LsrG is a protein of Pseudomonadota that helps degrade the quorum-sensing signal autoinducer 2. The site considered here combines a helical surface with a neighbouring stretch of strand, and the binder is a nanobody of 120 residues. All structures and binding outcomes described below are computed by a predictive model, not measured.

The target sequence is: MYVVTVTFDVKGAFYDAFLRLVKKNASLSKEETGCRQFDVCTDNANNQVFLYEKYDSRQAFEHHLVTAHFFSFEQACIGKLDNKKVQCFEEIWPLQEE

The starting nanobody is: QVQLVESGGGVVQPGRSLRLSCAASGFIDSDSVNGWYRQAPGKQRELVASITSKGGRKNYADSVKGRFTISRDNSKNTMYLQMNSLKPEDTAVYYCATVLLEGNIISRYWGQGTQVTVSS

Folding the sequences together gives this model.
């Protein structure tokens, strides 16, 4: 099990477009065989989006990084964010049943 | 520190084949994921094919399924794209790429590209 969290601080002019793009990316990401969870949490007052992503393995997350939908999302965000923070976790409590 | 060098591009007639190679140096091999991308003039760069570091899982763009095959030789640290039944719409600069996770940093490294031109 491999958990990834992402926090985006999005430029105000781009925020509504970002919400559409990140939800599309989330929907397509959930269709990946190795993606178990992909939640999009929003704080609209602060133009902030938080992602909680869960994958079967690190290799499943690495596959996500080379999907067409992730590449498209990444390209659309160039120059449009104030900040992006990614954190990856291999130690998860409670332990998940495989 | 990661370096990727593409080769094998050229000018070919429709229906012919090319084999592209991507030699990599200076990267952590066992956990990397590799892909071939292409960019035609005036278009965005698009994923063509991807392969896991151990070669067990492959993906292809719909436009190339059944015609292109991605593979790798880990002993040579080299990834290949076999392109059969080439069409004029396959004309593009082809790039190899590697994605690495270095702690909490996701890094995508690109080669310089190799031109493929399919024309009469």
């Amino acid at each position: 099990m491999y958990v990834v969290t992402v926090t985006f601080d999005v430029k105000g002019a781009f925020y509504d477009a970002f919400l559409r793009l990140v939800k599309k990316n989330a929907s397509l990401s959930k269709e990946e065989t190795g993606c178990r969870q992909f939640d999009v949490c929003t704080d609209n007052a602060n133009n902030q989006v938080f992602l909680y992503e869960k994958y079967d393995s690190r290799q499943a997350f690495e596959h996500h990084l080379v999907t067409a939908h992730f590449f498209s999302f990444e390209q659309a965000c160039i120059g449009k964010l104030d900040n992006k923070k990614v954190q990856c976790f291999e130690e998860i409590w409670p332990l998940q049943e495989e | 520190q990661v370096q990727l060098v593409e080769s094998g591009g050229g000018v070919v007639q429709p229906g012919r084949s090319l084999r592209l190679s991507c030699a990599a140096s200076g990267f952590i091999d066992s956990d990397s994921v590799n892909g071939w991308y292409r960019q035609a003039p005036g278009k965005q760069r698009e994923l063509v094919a991807s392969i896991t570091s151990k070669g067990g899982r492959k993906n292809y763009a719909d436009s190339v399924k059944g015609r292109f095959t991605i593979s790798r030789d880990n002993s040579k640290n080299t990834m290949y794209l076999q392109m059969n039944s080439l069409k004029p719409e396959d004309t593009a600069v082809y790039y190899c790429a590697t994605v690495l996770l270095e702690g909490n940093i996701i890094s995508r490294y690109w080669g310089q590209g190799t031109q493929v031109t399919v024309s009469s």

On the target, the helical part of the site lies between F61 and E74, and the strand between K84 and C88. Each step mutates the best design so far, the incumbent, and is judged against it.

The first step, V33Q in CDR1, is predicted to improve binding greatly. The starting nanobody cannot be placed on the target with confidence, whereas Q33 hydrogen-bonds to target E62 and rests against both E62 and V66. Glutamine is longer than valine and offers an amide to the carboxylate, which probably explains the gain. This variant becomes the incumbent.

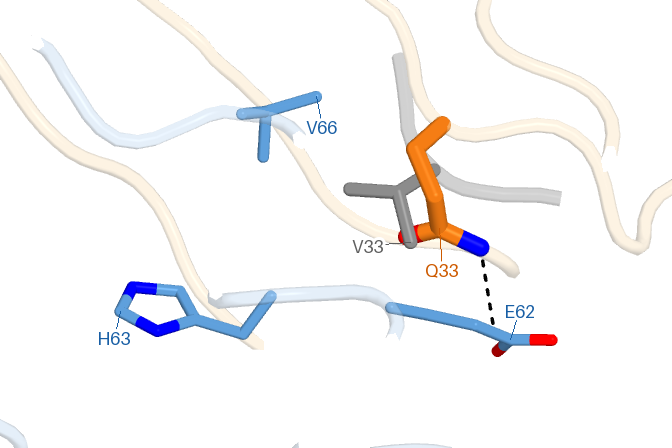
V33Q is shown with the old side chain in gray, the new one in orange, and target E62, H63 and V66 in blue. Here and below, any dashes link polar atoms that lie close in one sampled model; the discussion ignores those that don't recur across predictions.

With R108Q in CDR3, computed binding goes down sharply. R108 forms a salt bridge with target E74 and a hydrogen bond to the backbone of L65; the mutant has no reliable placement. The shorter, neutral glutamine presumably cannot serve both partners, and arginine stays.

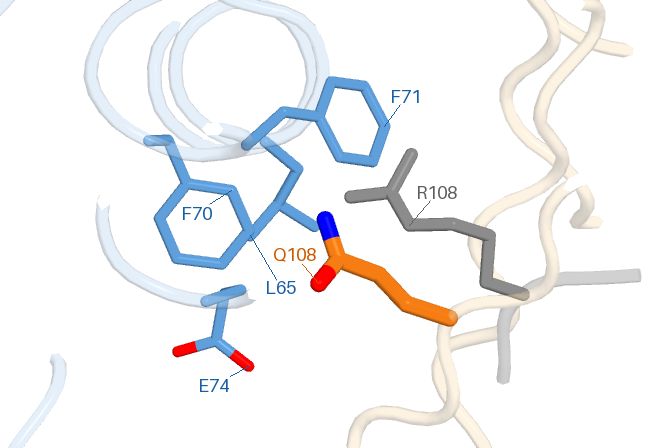
R108Q is shown with target L65, F70, F71 and E74.

L100I, also in CDR3, leaves predicted binding essentially unchanged. Neither isomer makes lasting contact with the target, so the difference in branching appears to matter little. The incumbent keeps leucine.

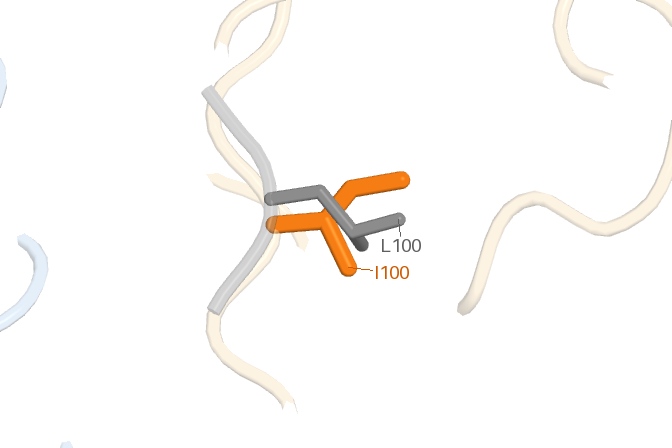
L100I is shown with no target residue near enough to draw.

R108I is predicted to impair binding severely. The arginine's links to target E74 and L65 give way to an uncertain complex, as might be expected of a hydrocarbon side chain that can neither pair with a charge nor donate a hydrogen bond.

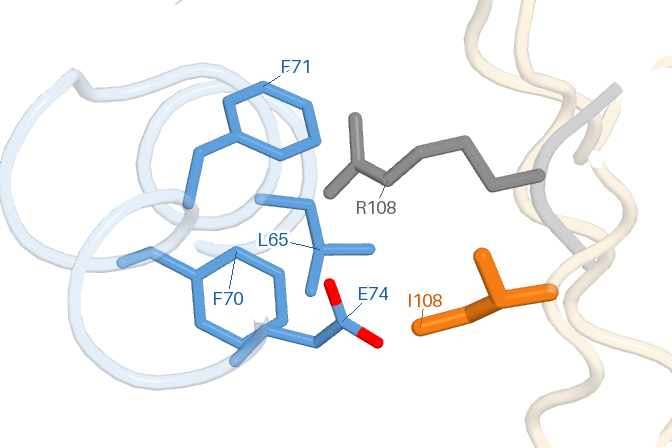
R108I appears beside target L65, F70, F71 and E74.

Computed binding holds about level with N59Q in CDR2. N59 hydrogen-bonds to target H63, while the longer Q59 bonds to the backbone of V66 and leans on T67. One polar contact seems to replace another at little cost or benefit, and asparagine is retained.

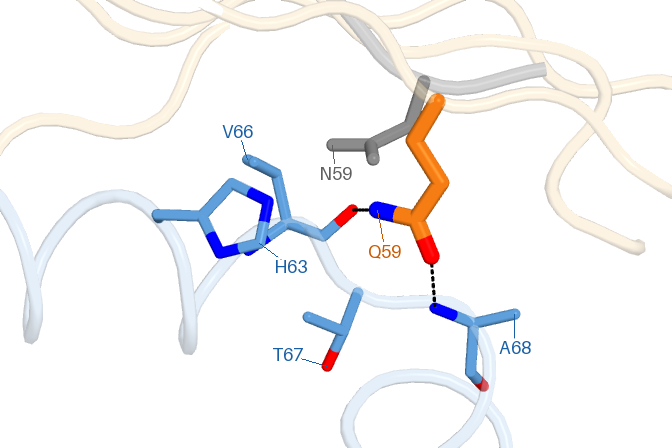
N59Q is shown with target H63, V66, T67 and A68.

The next step, S50Y+L101I, is predicted to impair binding. In CDR2, S50 sits against target V66 and hydrogen-bonds to its backbone; tyrosine keeps the packing but bonds to H63 instead. In CDR3, I101 preserves the leucine's contacts with target R58 and F61 but not E62. Binder I106 gains target V86, yet binder R57 and N59 lose H63, and Q33 loses V66. The bulky ring may displace its neighbours, although the two mutations cannot be separated, and neither is kept.

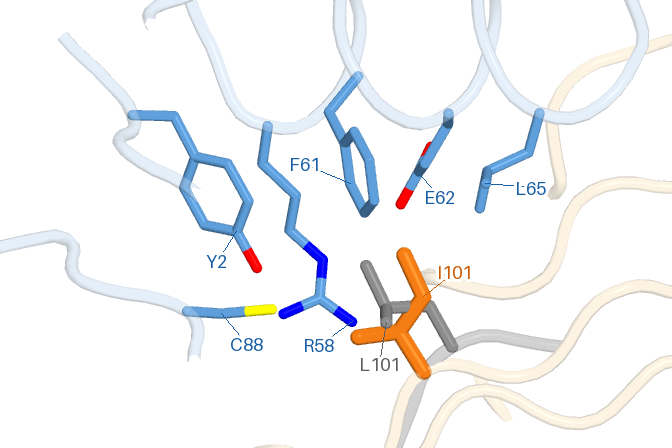
L101I is shown among target R58, F61, E62 and L65.

For S50R+S53G, both in CDR2, computed binding falls steeply. In the incumbent, S50 holds target V66 and S53 has no stable partner. The mutant yields no dependable complex, so its contacts cannot show which mutation is responsible.

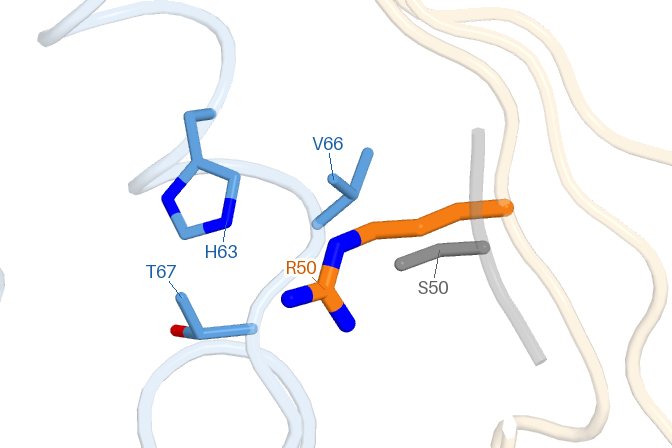
S50R appears beside target H63, V66 and T67.

S50L alone is predicted to impair binding greatly. Leucine lacks the hydroxyl with which serine can bond to the backbone of target V66, and the nanobody no longer docks convincingly. Extra hydrophobic bulk is apparently no substitute, even beside a valine.

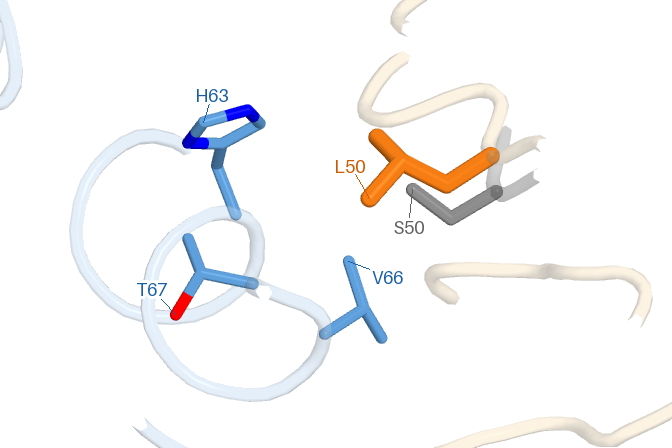
S50L is shown with target H63, V66 and T67.

With S50D, computed binding again drops far below the incumbent's, and no trustworthy placement remains. Aspartate is fairly small and polar, but it is charged and normally cannot donate a hydrogen bond. The variants together suggest that the backbone of target V66 is best met by a compact, neutral donor, and S50 stays.

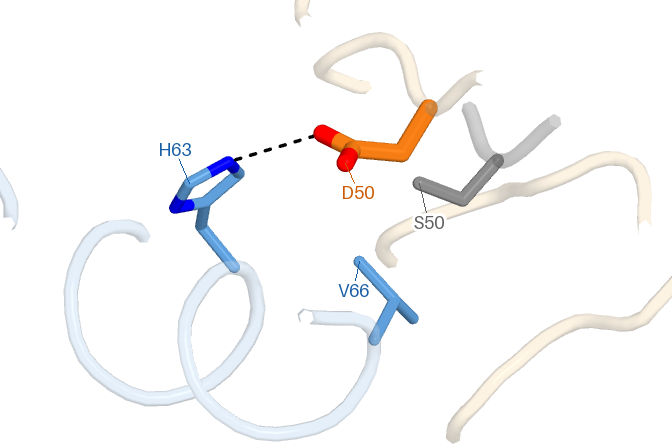
S50D appears beside target H63 and V66.

D29F+N104T is predicted to improve binding. In CDR3, N104 lies against target Q87 and bonds to the backbone of C88; T104 instead lies against K85 and forms a backbone-to-backbone hydrogen bond with V86. Threonine favours extended conformations, which may help the loop pair with the target strand. Binder L101 and I106 also gain V86 and R108 gains F71, while binder V99 leaves V66 and L101 leaves target R58. Position 29 in CDR1 makes no lasting contact in either form, but neither mutation is tested alone. Both enter the incumbent.

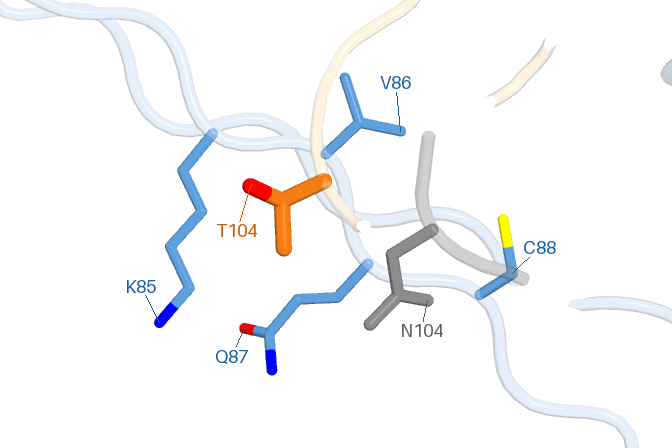
N104T is shown with target K85, V86, Q87 and C88.

Computed binding goes down heavily with S50H+R57G in CDR2. H50 still touches target V66 but lacks the backbone hydrogen bond, and G57 gives up the arginine's packing against H63. Binder T52 also loses H63, and CDR3 trades contacts with target K85 and V86 for others with R58 and F61. Either mutation could loosen the hold on the helix, and both are discarded.

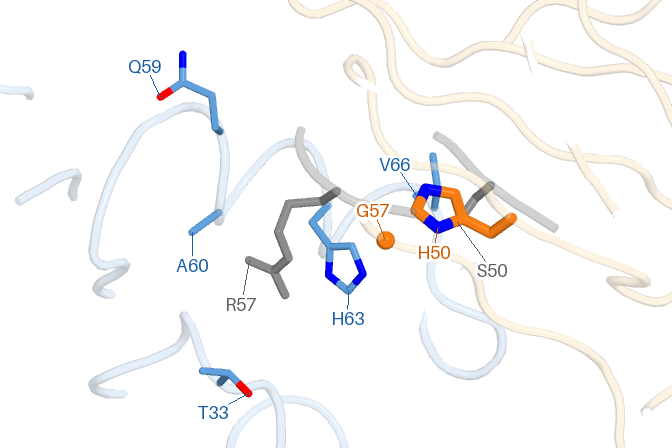
S50H+R57G is shown among target Q59, A60, H63 and V66.

N59L+I106K is predicted to impair binding strongly. Beforehand, N59 bonds to target H63, and I106 in CDR3 nestles against L65 and V86; afterwards, the binding mode is unresolved. Removing an amide and putting a charge among hydrophobic side chains are both plausible causes.

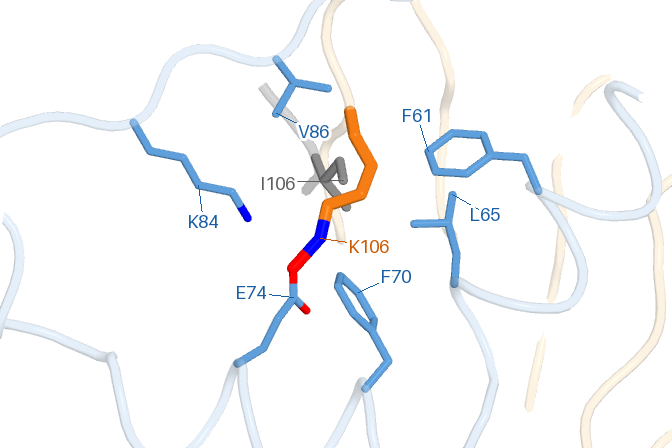
I106K is shown among target F61, L65, F70 and V86.

L101F+I106L brings a large fall in computed binding. F101 keeps target V86 and adds C88, while L106 keeps L65 but exchanges V86 for F70. These contacts do not readily explain so large an effect, though shape may matter here as well as hydrophobicity. The incumbent stands.

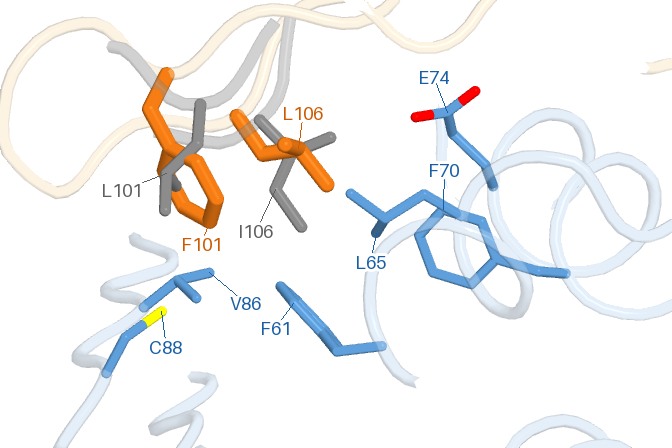
L101F+I106L appears with target L65, F70, V86 and C88.

With S53G alone, computed binding goes up. In the current incumbent S53 hydrogen-bonds to target E62, whereas glycine has no persistent contact, so the contacts do not account for the gain. Glycine may let CDR2 adopt a more comfortable backbone conformation. The mutation is carried forward, and it points to S50R as the likelier liability in the earlier pair, albeit on a different background.

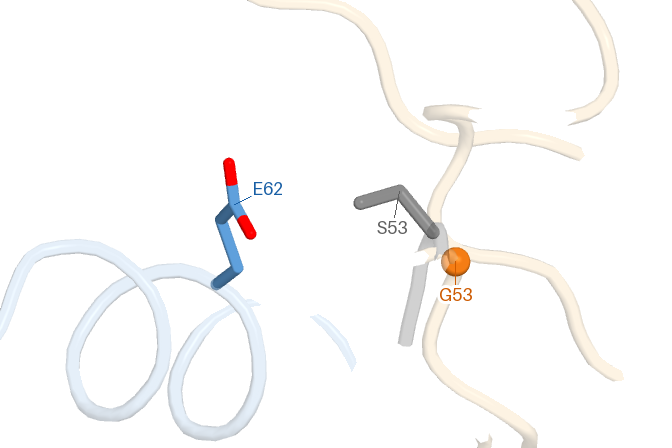
S53G is shown beside target E62.

R108Y is predicted to impair binding greatly. Tyrosine preserves the hydrogen bond to the backbone of target L65 and the packing against F71, but not the salt bridge to E74. Nearby, binder T104 loses its backbone pairing with target V86 and I106 loses its contact there, despite some new packing elsewhere in CDR3. Taken with glutamine and isoleucine, this suggests that the arginine's charge is central.

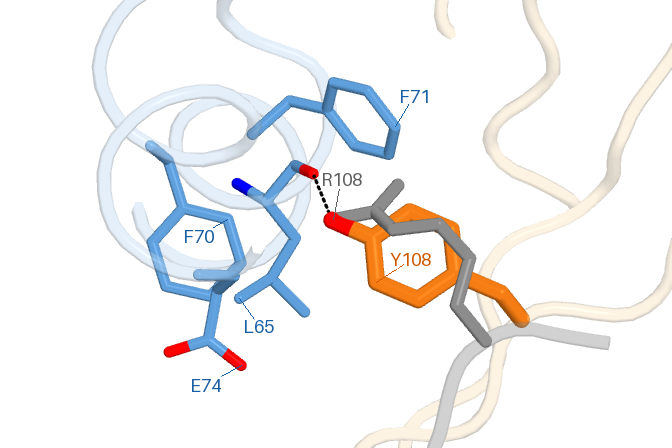
R108Y is shown with target L65, F70, F71 and E74.

Under Q33R+R108H, computed binding plunges. The incumbent sets Q33 against target E62 and R108 against L65, F71 and E74, but the mutant cannot be positioned reliably. A short, mostly neutral histidine probably fails to pair with E74, although R33 may contribute to the loss.

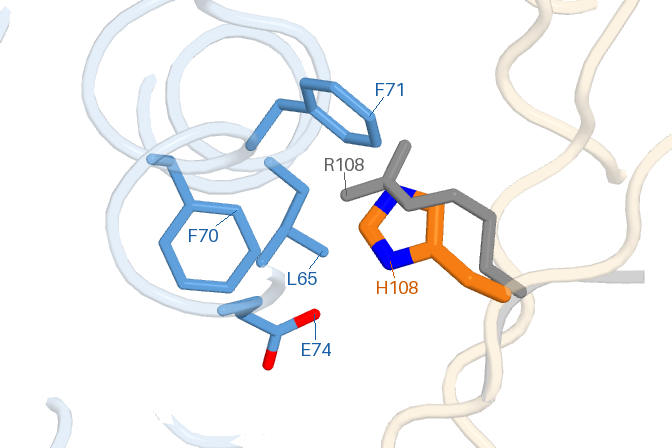
R108H appears beside target L65, F70, F71 and E74.

R57H+I106R is predicted to impair binding severely. R57 had rested on target H63, and I106 on L65, F70 and V86; no credible complex remains. As with lysine, a charge at position 106 probably suits this hydrophobic patch poorly, but its effect is not isolated.

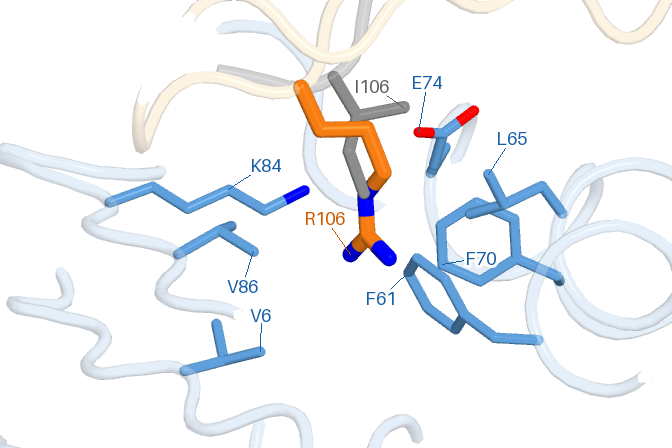
I106R is shown among target F61, L65, F70 and V86.

The best design overall is therefore D29F+V33Q+S53G+N104T. It is predicted to bind far better than the start, with moderate confidence in the modelled interface.

Its sequence is: QVQLVESGGGVVQPGRSLRLSCAASGFIFSDSQNGWYRQAPGKQRELVASITGKGGRKNYADSVKGRFTISRDNSKNTMYLQMNSLKPEDTAVYYCATVLLEGTIISRYWGQGTQVTVSS

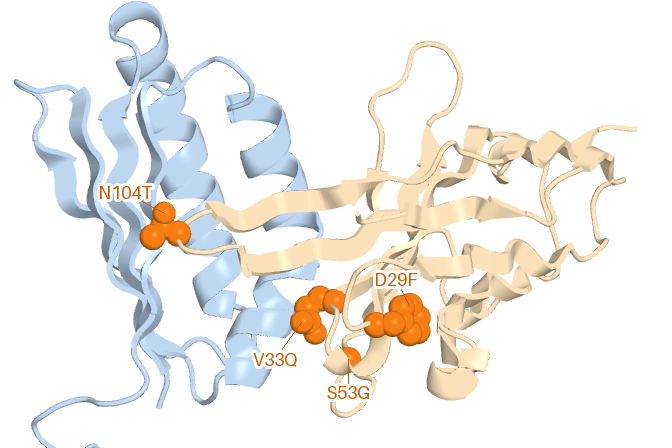
The final complex is shown with the target in pale blue, the binder in pale orange, and side chains that differ from the start as orange spheres.

The predictions favour a binder that engages both the helical surface and the strand of LsrG. On the helical side, the clearest preferences are glutamine at 33 against target E62, a small hydroxyl-bearing serine at 50 for the backbone of V66, and arginine at 108 to span L65, F71 and E74. Binder T52 and R57 cover target H63, while framework Y37, R45 and W110 gather around target F71 and framework L47 meets T67 and A68. Towards the strand, the favoured design places aliphatic L101 and I106 against target V86 and pairs the backbone of T104 with it. Glycine is preferred at 53 despite making no stable contact.

The changes to avoid, by the same predictions, are larger or charged residues at 50 and loss of the arginine at 108. On the weaker evidence of paired mutations, so are a charge at 106, reshaping 101 and 106 together, and replacing R57.